Interviewer: The target is a phage envelope protein from Bacteroidota: MFTLEQINEAHGKVKTGAGFPYFIKVIKALGVMRYEAYIKDGHIDYYGIHNHIVKASATYEPLVIANNVKKEKFKTELLAHQQGKTDFLTFIKMCAQVGIDKWVICMDKMTCTYYDQAGNEILVEDIPPV

The starting binder is an antibody Fv: VH: QVQLVQSGAEVKKPGASVKVSCKAFGYTFTKYLIHWVRQAPGQGLEWVGWIFPGDGDTNYAQKFQGRVTMTRDTSISTAYMELSRLRSDDTAVYYCARLGLQPQTLSIWGQGTMVTVSS VL: DIQMTQSPSSVSASVGDRVTIACRASESIIKGLNWYQQRPGKAPQLLIYAASNTESGVPSRFSGSGSGTDFTLTINSLQPEDFATYYCQQNIELPVTFGGGTKLEIK

The two are predicted to dock like this:
């Protein structure tokens, strides 16, 4: 069963321009089925088979997640971030302001899905293959 | 063969403007941010701002707001930085740098352009 | 703005020595720390990204470590080409900010 140390090693061993998709490939091979990354404080829950869960602790002071979702603003800000126009903390704070609670990486679908606090799907993106 | 090639050294008087060019080779110019970073003689690195050549969007460090203008010409894969109302403490080498695969991480640098402001 | 403080400002060392350079952020930057090398008269070059990941083509004698506010760059078995100035840079928040630099000089 995978451990937090193995996941952290996978983060540190990304060695090509394929960064995120390569990381996803590595942790999928470790047995991660999905993970949930929370906007509130940056904690991450990694899920495997047989209800195996590995928790990565919060990395920043908690943010307030807005109740009203601004889907079109989120899509604009996500694109800007993917283009490199915004830094990590600016992007995370904006996610909170527009009502994004978490994103979920699903390994069998190879998707990244963004949710609000009520559990509604706000946006689904495909993760490119390596 | 990915590279950034900058225009030559400039000498300007206080109050003038300077426009430095940065020509991109070996990649799709419109897909990557171009950052501008300067270095005064014997000093460290100071971020000036960035331009996204795909849409012309810019972000300037507060220190340079109102004095810097970044533009591009996508037909010749060239970014520009113009600094106005020059003063002696603007004397520096000005670098353009392309964003790498990580956010705000500068993997490809131009050779630098020395701008000297003196009376 | 996040302030980046490097120490020492300069260090003298010999070929073959092991050198460490420190960088401190004024607030947590998690692992959002890059290291650049600048040889005299040249543009900076990326060495390390995300605190500990070496850029393609960087010799294995360079390594980075740390998280939060305290980071180090380590150079094992110095070579003649390593005598340069080294800068840390945070990428977690705009504006981009750099450390003041550490000049590594031949002893």
């Amino acid at each position: 069963m995978f451990t937090l140390e193995q996941i952290n090693e996978a983060h540190g061993k990304v060695k090509t321009g394929a960064g995120f998709p390569y990381f996803i490939k590595v942790i999928k091979a470790l047995g991660v089925m999905r993970y949930e990354a929370y906007i509130k404080d940056g904690h991450i829950d990694y899920y495997g088979i047989h209800n195996h869960i590995v928790k990565a602790s919060a990395t920043y002071e908690p943010l307030v997640i807005a109740n009203n979702v601004k889907k079109e603003k989120f899509k604009t800000e996500l694109l800007a971030h993917q283009q490199g126009k915004t830094d990590f903390l600016t992007f995370i704070k904006m996610c909170a302001q527009v009502g994004i609670d978490k994103w979920v990486i699903c390994m069998d679908k190879m998707t990244c899905t963004y949710y609000d606090q009520a559990g509604n799907e706000i946006l689904v993106e495909d993760i490119p293959p390596v | 063969q990915v590279q950034l090639v900058q225009s030559g050294a400039e000498v300007k008087k206080p109050g003038a403007s300077v426009k430095v060019s940065c020509k991109a080779f070996g990649y799709t110019f419109t897909k990557y941010l171009i950052h501008w970073v300067r270095q005064a003689p014997g000093q460290g690195l100071e971020w000036v701002g960035w331009i996204f050549p795909g849409d012309g969007d810019t972000n300037y460090a507060q220190k340079f707001q109102g004095r810097v203008t970044m533009t591009r010409d996508t037909s010749i894969s060239t970014a520009y930085m113009e600094l106005s109302r020059l003063r002696s403490d603007d004397t520096a080498v000005y670098y353009c740098a392309r964003l790498g695969l990580q956010p705000q991480t500068l993997s490809i640098w131009g050779q630098g352009t020395m701008v000297t402001v003196s009376s | 703005d996040i302030q980046m403080t490097q120490s020492p400002s300069s260090v003298s060392a010999s070929v073959g020595d092991r050198v460490t350079i420190a960088c401190r952020a004024s607030e947590s930057i998690i692992k959002g720390l890059n290291w650049y090398q600048q040889r005299p008269g040249k543009a900076p070059q990326l060495l390390i990204y995300a605190a500990s990941n070496t850029e393609s083509g960087v010799p294995s004698r360079f390594s980075g470590s740390g998280s939060g506010t305290d980071f180090t760059l380590t150079i094992n078995s110095l070579q003649p080409e390593d005598f340069a100035t080294y800068y840390c840079q945070q990428n977690i928040e705009l504006p981009v900010t750099f450390g003041g630099g550490t000049k590594l000089e031949i002893k």

What is the site like?

Designer: It spans helices and loops, taking in target residues between H11 and P21, the pair T59 and Y60, and most of H81 to K93. Binder residues carry H: or L: for the heavy or light chain, target residues have no prefix, and numbering is sequential along each chain. All structures and effects of mutations are computed, not measured.

Interviewer: Does H:G100D weaken or strengthen the association with the target?

Designer: It strengthens it greatly in the prediction and becomes the baseline. The starting design has no reliable pose, whereas the new aspartate in CDR-H3 forms a salt bridge with K15. That charge pairing may help settle the loop.

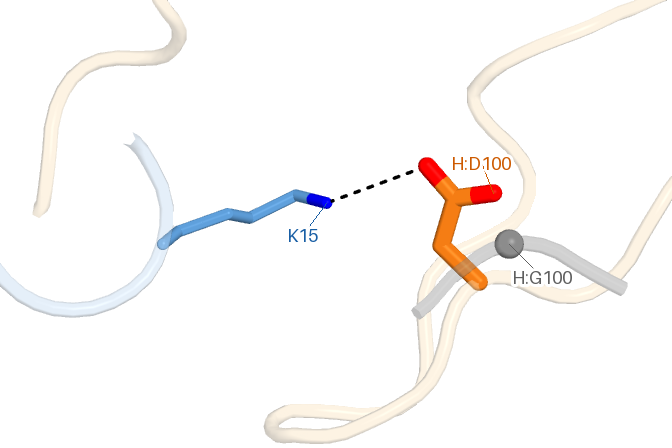
H:G100D beside target K15, with the old side chain gray, the new one orange and target residues blue. Each close-up shows one of several predicted models, with close polar atoms joined by dashes; some don't hold up in repeat predictions, and the text doesn't count them.

Interviewer: Should H:Q102I/L:I92F be considered a gain-of-binding variant?

Designer: No, it is predicted to lose binding, so the baseline stays. H:I102 still rests against G19 and F20 but cannot make glutamine's hydrogen bond to the F20 backbone. L:F92 keeps L89 and loses F88, and the K15 salt bridge also goes. Either mutation could be responsible.

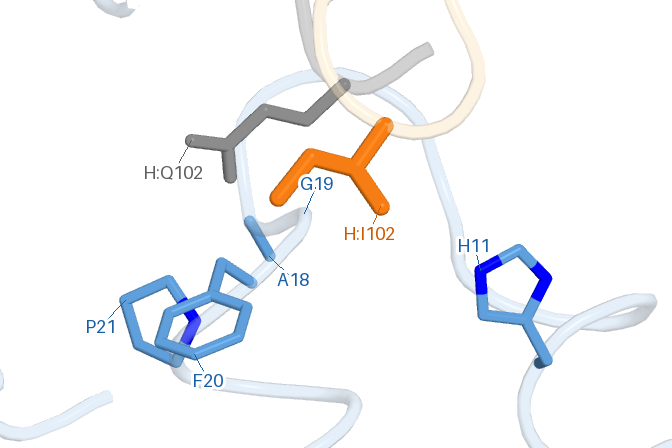
H:Q102I with target H11, A18, G19, F20 and P21.

Interviewer: Can I order L:G32F without worrying about losing binding?

Designer: Yes, predicted binding improves, and the mutation is kept. Glycine at this CDR-L1 position makes no consistent contact, while phenylalanine lies against F88, which L:I30 stops touching. An aromatic ring probably covers that hydrophobic side chain better.

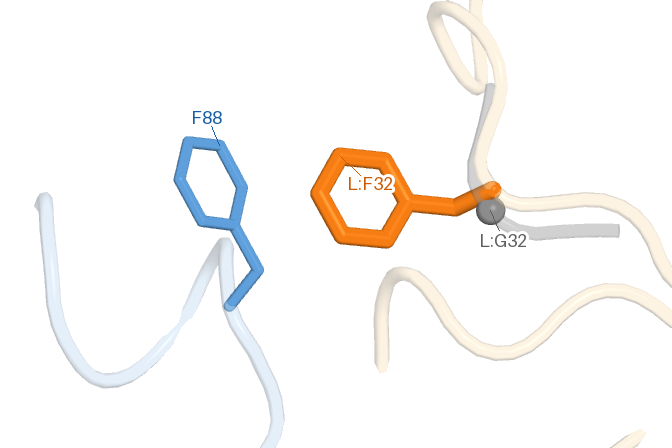
L:G32F with target F88.

Interviewer: Does L:I30V/L:I92F strengthen or weaken the complex?

Designer: It weakens the modelled complex and is set aside. The shorter L:V30 keeps T59 but loses Y60. L:F92 retains the backbone hydrogen bond to L89 and touches both F88 and L89. Both steps containing L:I92F fare worse, though neither isolates it.

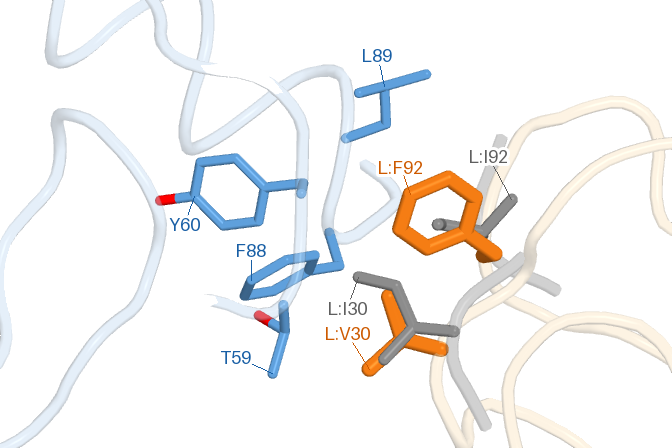
L:I30V/L:I92F with target T59, Y60, F88 and L89.

Interviewer: Is the association weaker or stronger with L:Y49Q?

Designer: It is predicted to be stronger, making this the baseline. The framework tyrosine hydrogen-bonds to the G12 backbone and leans on K15; glutamine bonds to the V14 backbone instead. L:N53 gains a hydrogen bond to the H11 backbone, and the L:T54 backbone gains one to K15. Meanwhile H:D100 trades its salt bridge for contact with T16, and H:Q102 loses its bond to F20. The slimmer side chain may let CDR-L2 approach more closely.

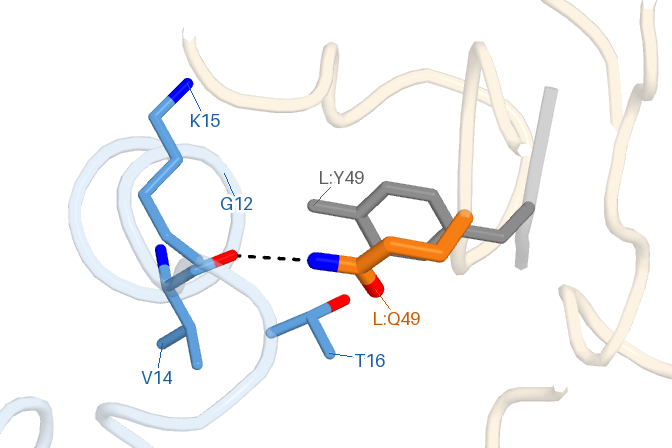
L:Y49Q with target G12, V14, K15 and T16.

Interviewer: Does L:I92D count as a gain-of-binding variant?

Designer: No, predicted binding falls sharply, and it is dropped. Isoleucine in CDR-L3 sits against F88 and L89, while the aspartate variant has no dependable pose. A negative charge is probably costly beside those hydrophobic residues and the acidic D87.

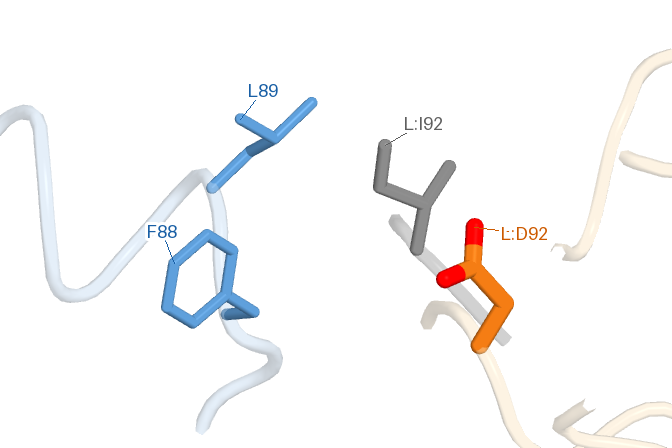
L:I92D with target F88 and L89.

Interviewer: Could I order H:P103V without risking binding?

Designer: Yes, binding is expected to hold about steady, though the baseline keeps proline. Proline only grazes V14 and T16. Valine makes fuller contact with T16, but H:Q104 loses its hydrogen bond to the T86 backbone, so the changes may cancel.

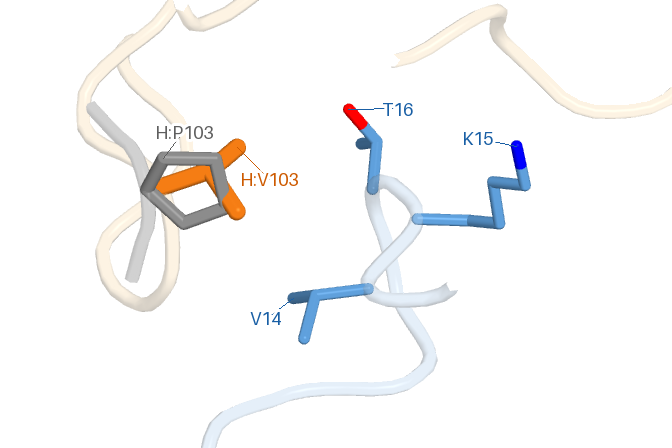
H:P103V with target V14, K15 and T16.

Interviewer: Does H:W50D/H:Q102M strengthen or weaken the complex?

Designer: It weakens it severely in the prediction and is not kept. H:W50 in CDR-H2 lies against K85, while H:Q102 only brushes G19, F20 and P21. The variant cannot be placed reliably. Losing the tryptophan ring beside the lysine is a plausible cause, but the two effects cannot be separated.

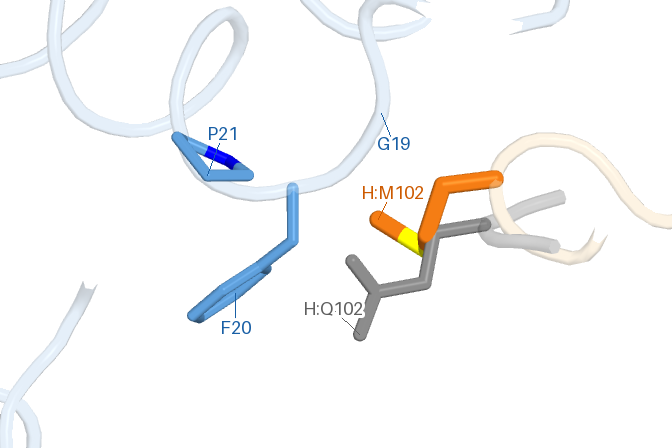
H:Q102M, laid onto the earlier design's pose, with target G19, F20 and P21.

Interviewer: Does H:L99Y weaken or strengthen the association?

Designer: It weakens the computed association, so leucine stays. Both residues touch G84 from CDR-H3. With tyrosine, contacts appear elsewhere with Q82, T16 and Y60, while the bond from H:Q104 to T86 disappears. These contacts do not clearly explain the decline.

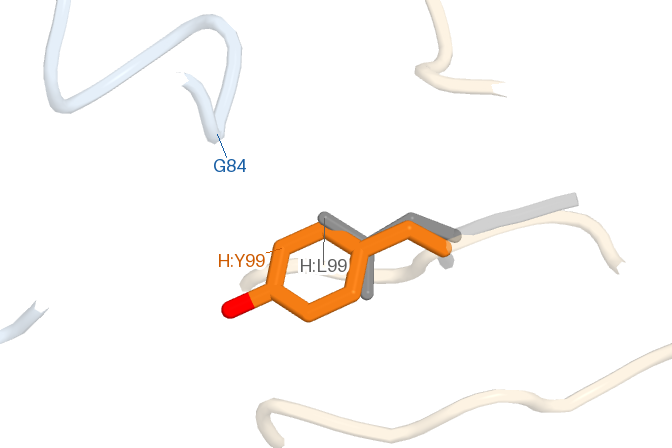
H:L99Y with target G84.

Interviewer: Should I consider H:L33T/L:I30S a gain-of-binding variant?

Designer: No, the predicted loss is large, and the baseline stands. H:L33 in CDR-H1 touches G84 and K85, but threonine reaches only G84. L:S30 replaces packing against T59 with a hydrogen bond to its backbone. The bonds from L:Q49 and L:N53 also vanish, suggesting a wider shift that either mutation might cause.

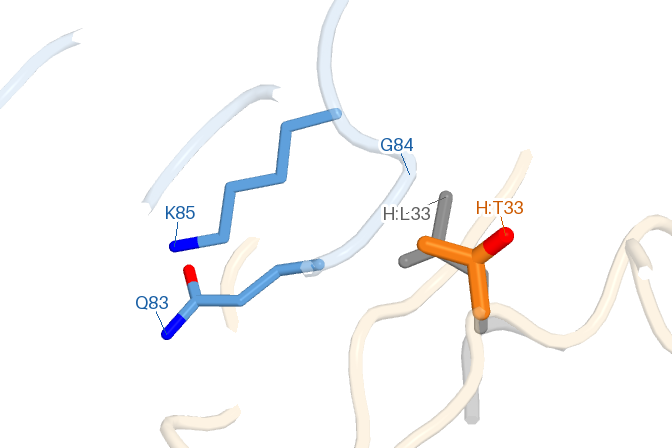
H:L33T with target Q83, G84 and K85.

Interviewer: Can I order H:L33Q without worrying about binding?

Designer: No, binding is expected to drop steeply, so it is discarded. Leucine's contacts with G84 and K85 give way to an uncertain pose. Glutamine, like threonine, is more polar, which suggests this spot prefers a hydrophobic side chain.

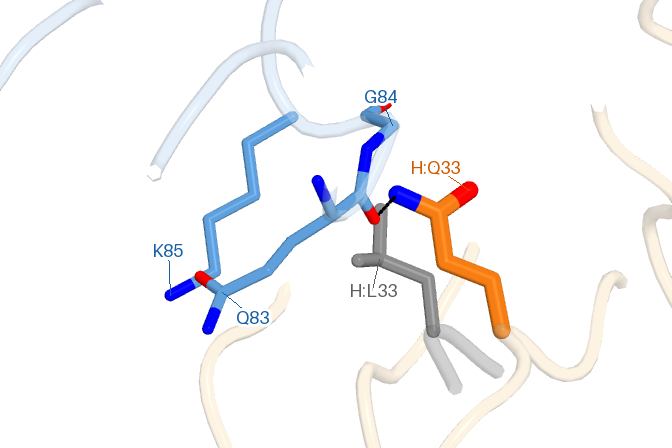
H:L33Q with target Q83, G84 and K85.

Interviewer: Is the complex stronger or weaker with H:L99T?

Designer: It is weaker as modelled, and leucine again stays. Threonine makes no lasting contact. Some contacts form elsewhere, but L:Q49, L:N53 and L:T54 lose their hydrogen bonds. Since the larger tyrosine also fares worse, leucine's size and shape seem to suit the space beside G84.

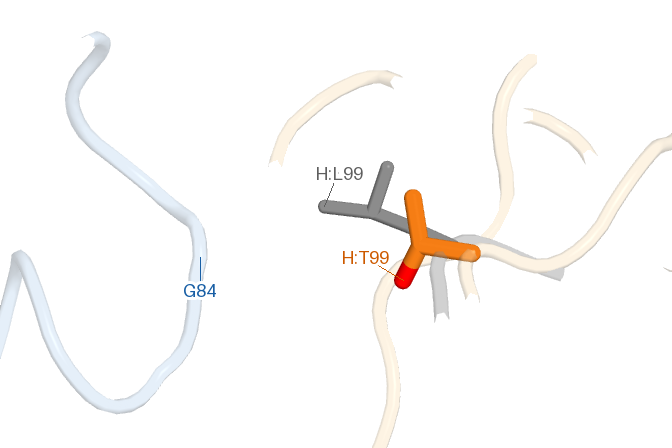
H:L99T with target G84.

Interviewer: Does H:F52I weaken or strengthen the association?

Designer: It weakens the predicted association greatly and is left out. The CDR-H2 phenylalanine rests on Q83 and K85, and with isoleucine no trustworthy pose emerges. Both are hydrophobic, so the ring's flat face or reach probably matters.

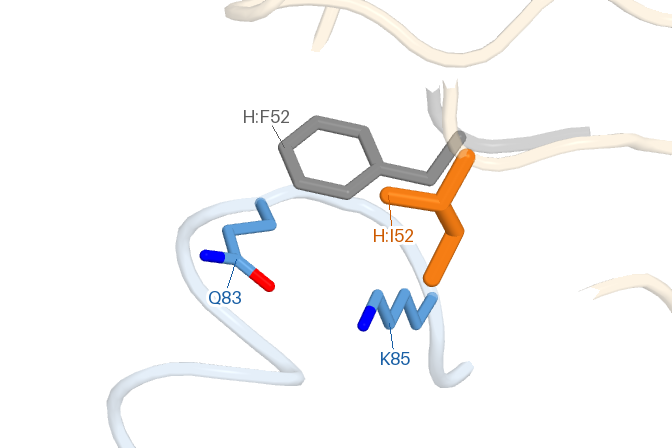
H:F52I, laid onto the earlier design's pose, with target Q83 and K85.

Interviewer: Should L:I92T/L:L94G be considered a gain-of-binding variant?

Designer: Yes, it gains predicted binding, and both mutations are kept. L:T92 gives up F88 but still touches L89 and keeps the backbone bond to it. L:G94 preserves the backbone hydrogen bond to D87, which needs no binder side chain. Elsewhere, H:L101 meets Q83, L:I30 meets Y60, and H:Q102 regains its bond to F20. Smaller CDR-L3 residues may let other loops settle, though neither mutation can be credited alone.

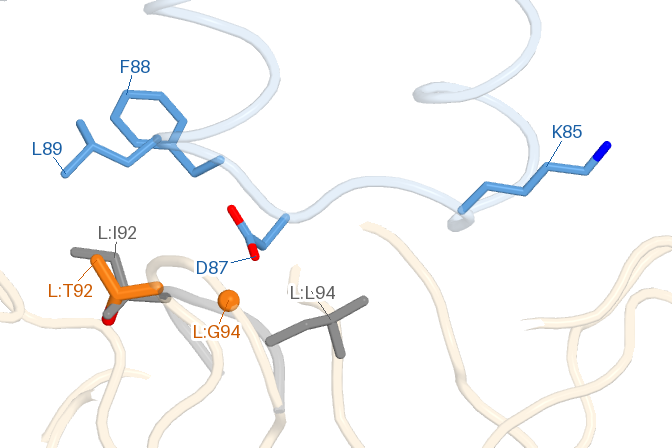
L:I92T/L:L94G with target K85, D87, F88 and L89.

Interviewer: Which design ranks highest overall?

Designer: The one carrying H:G100D/L:G32F/L:Y49Q/L:I92T/L:L94G, which has a confidently modelled interface and is predicted to bind far better than the start: VH: QVQLVQSGAEVKKPGASVKVSCKAFGYTFTKYLIHWVRQAPGQGLEWVGWIFPGDGDTNYAQKFQGRVTMTRDTSISTAYMELSRLRSDDTAVYYCARLDLQPQTLSIWGQGTMVTVSS VL: DIQMTQSPSSVSASVGDRVTIACRASESIIKFLNWYQQRPGKAPQLLIQAASNTESGVPSRFSGSGSGTDFTLTINSLQPEDFATYYCQQNTEGPVTFGGGTKLEIK

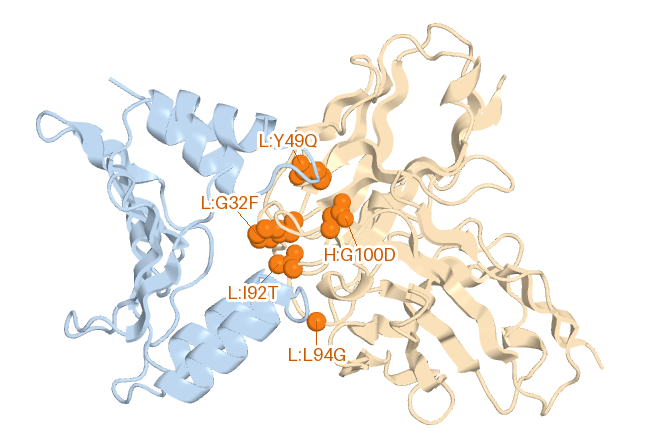
The whole final complex, with the target pale blue, the binder pale orange and side chains that differ from the start as orange spheres.

Interviewer: What does this target want from a binder?

Designer: The predictions favor surrounding K85 with hydrophobic H:L33, aromatic H:W50 and H:F52, and salt bridges from H:D55 and H:D57, with H:L99 beside G84. Around F88 and L89, they favor aromatic L:F32 and aliphatic L:I30. The compact pair L:T92 and L:G94 supplies backbone hydrogen bonds, while acidic L:E93 pairs with K93.

Along H11 to F20, they favor polar residues: L:Q49, L:N53 and H:Q102 for bonds to the target backbone, and aspartate over glycine at H:100, although its salt bridge does not persist. They argue against aspartate at L:92, polar replacements for H:L33, removing the H:F52 ring, and swapping H:L99 for bulkier tyrosine or smaller threonine.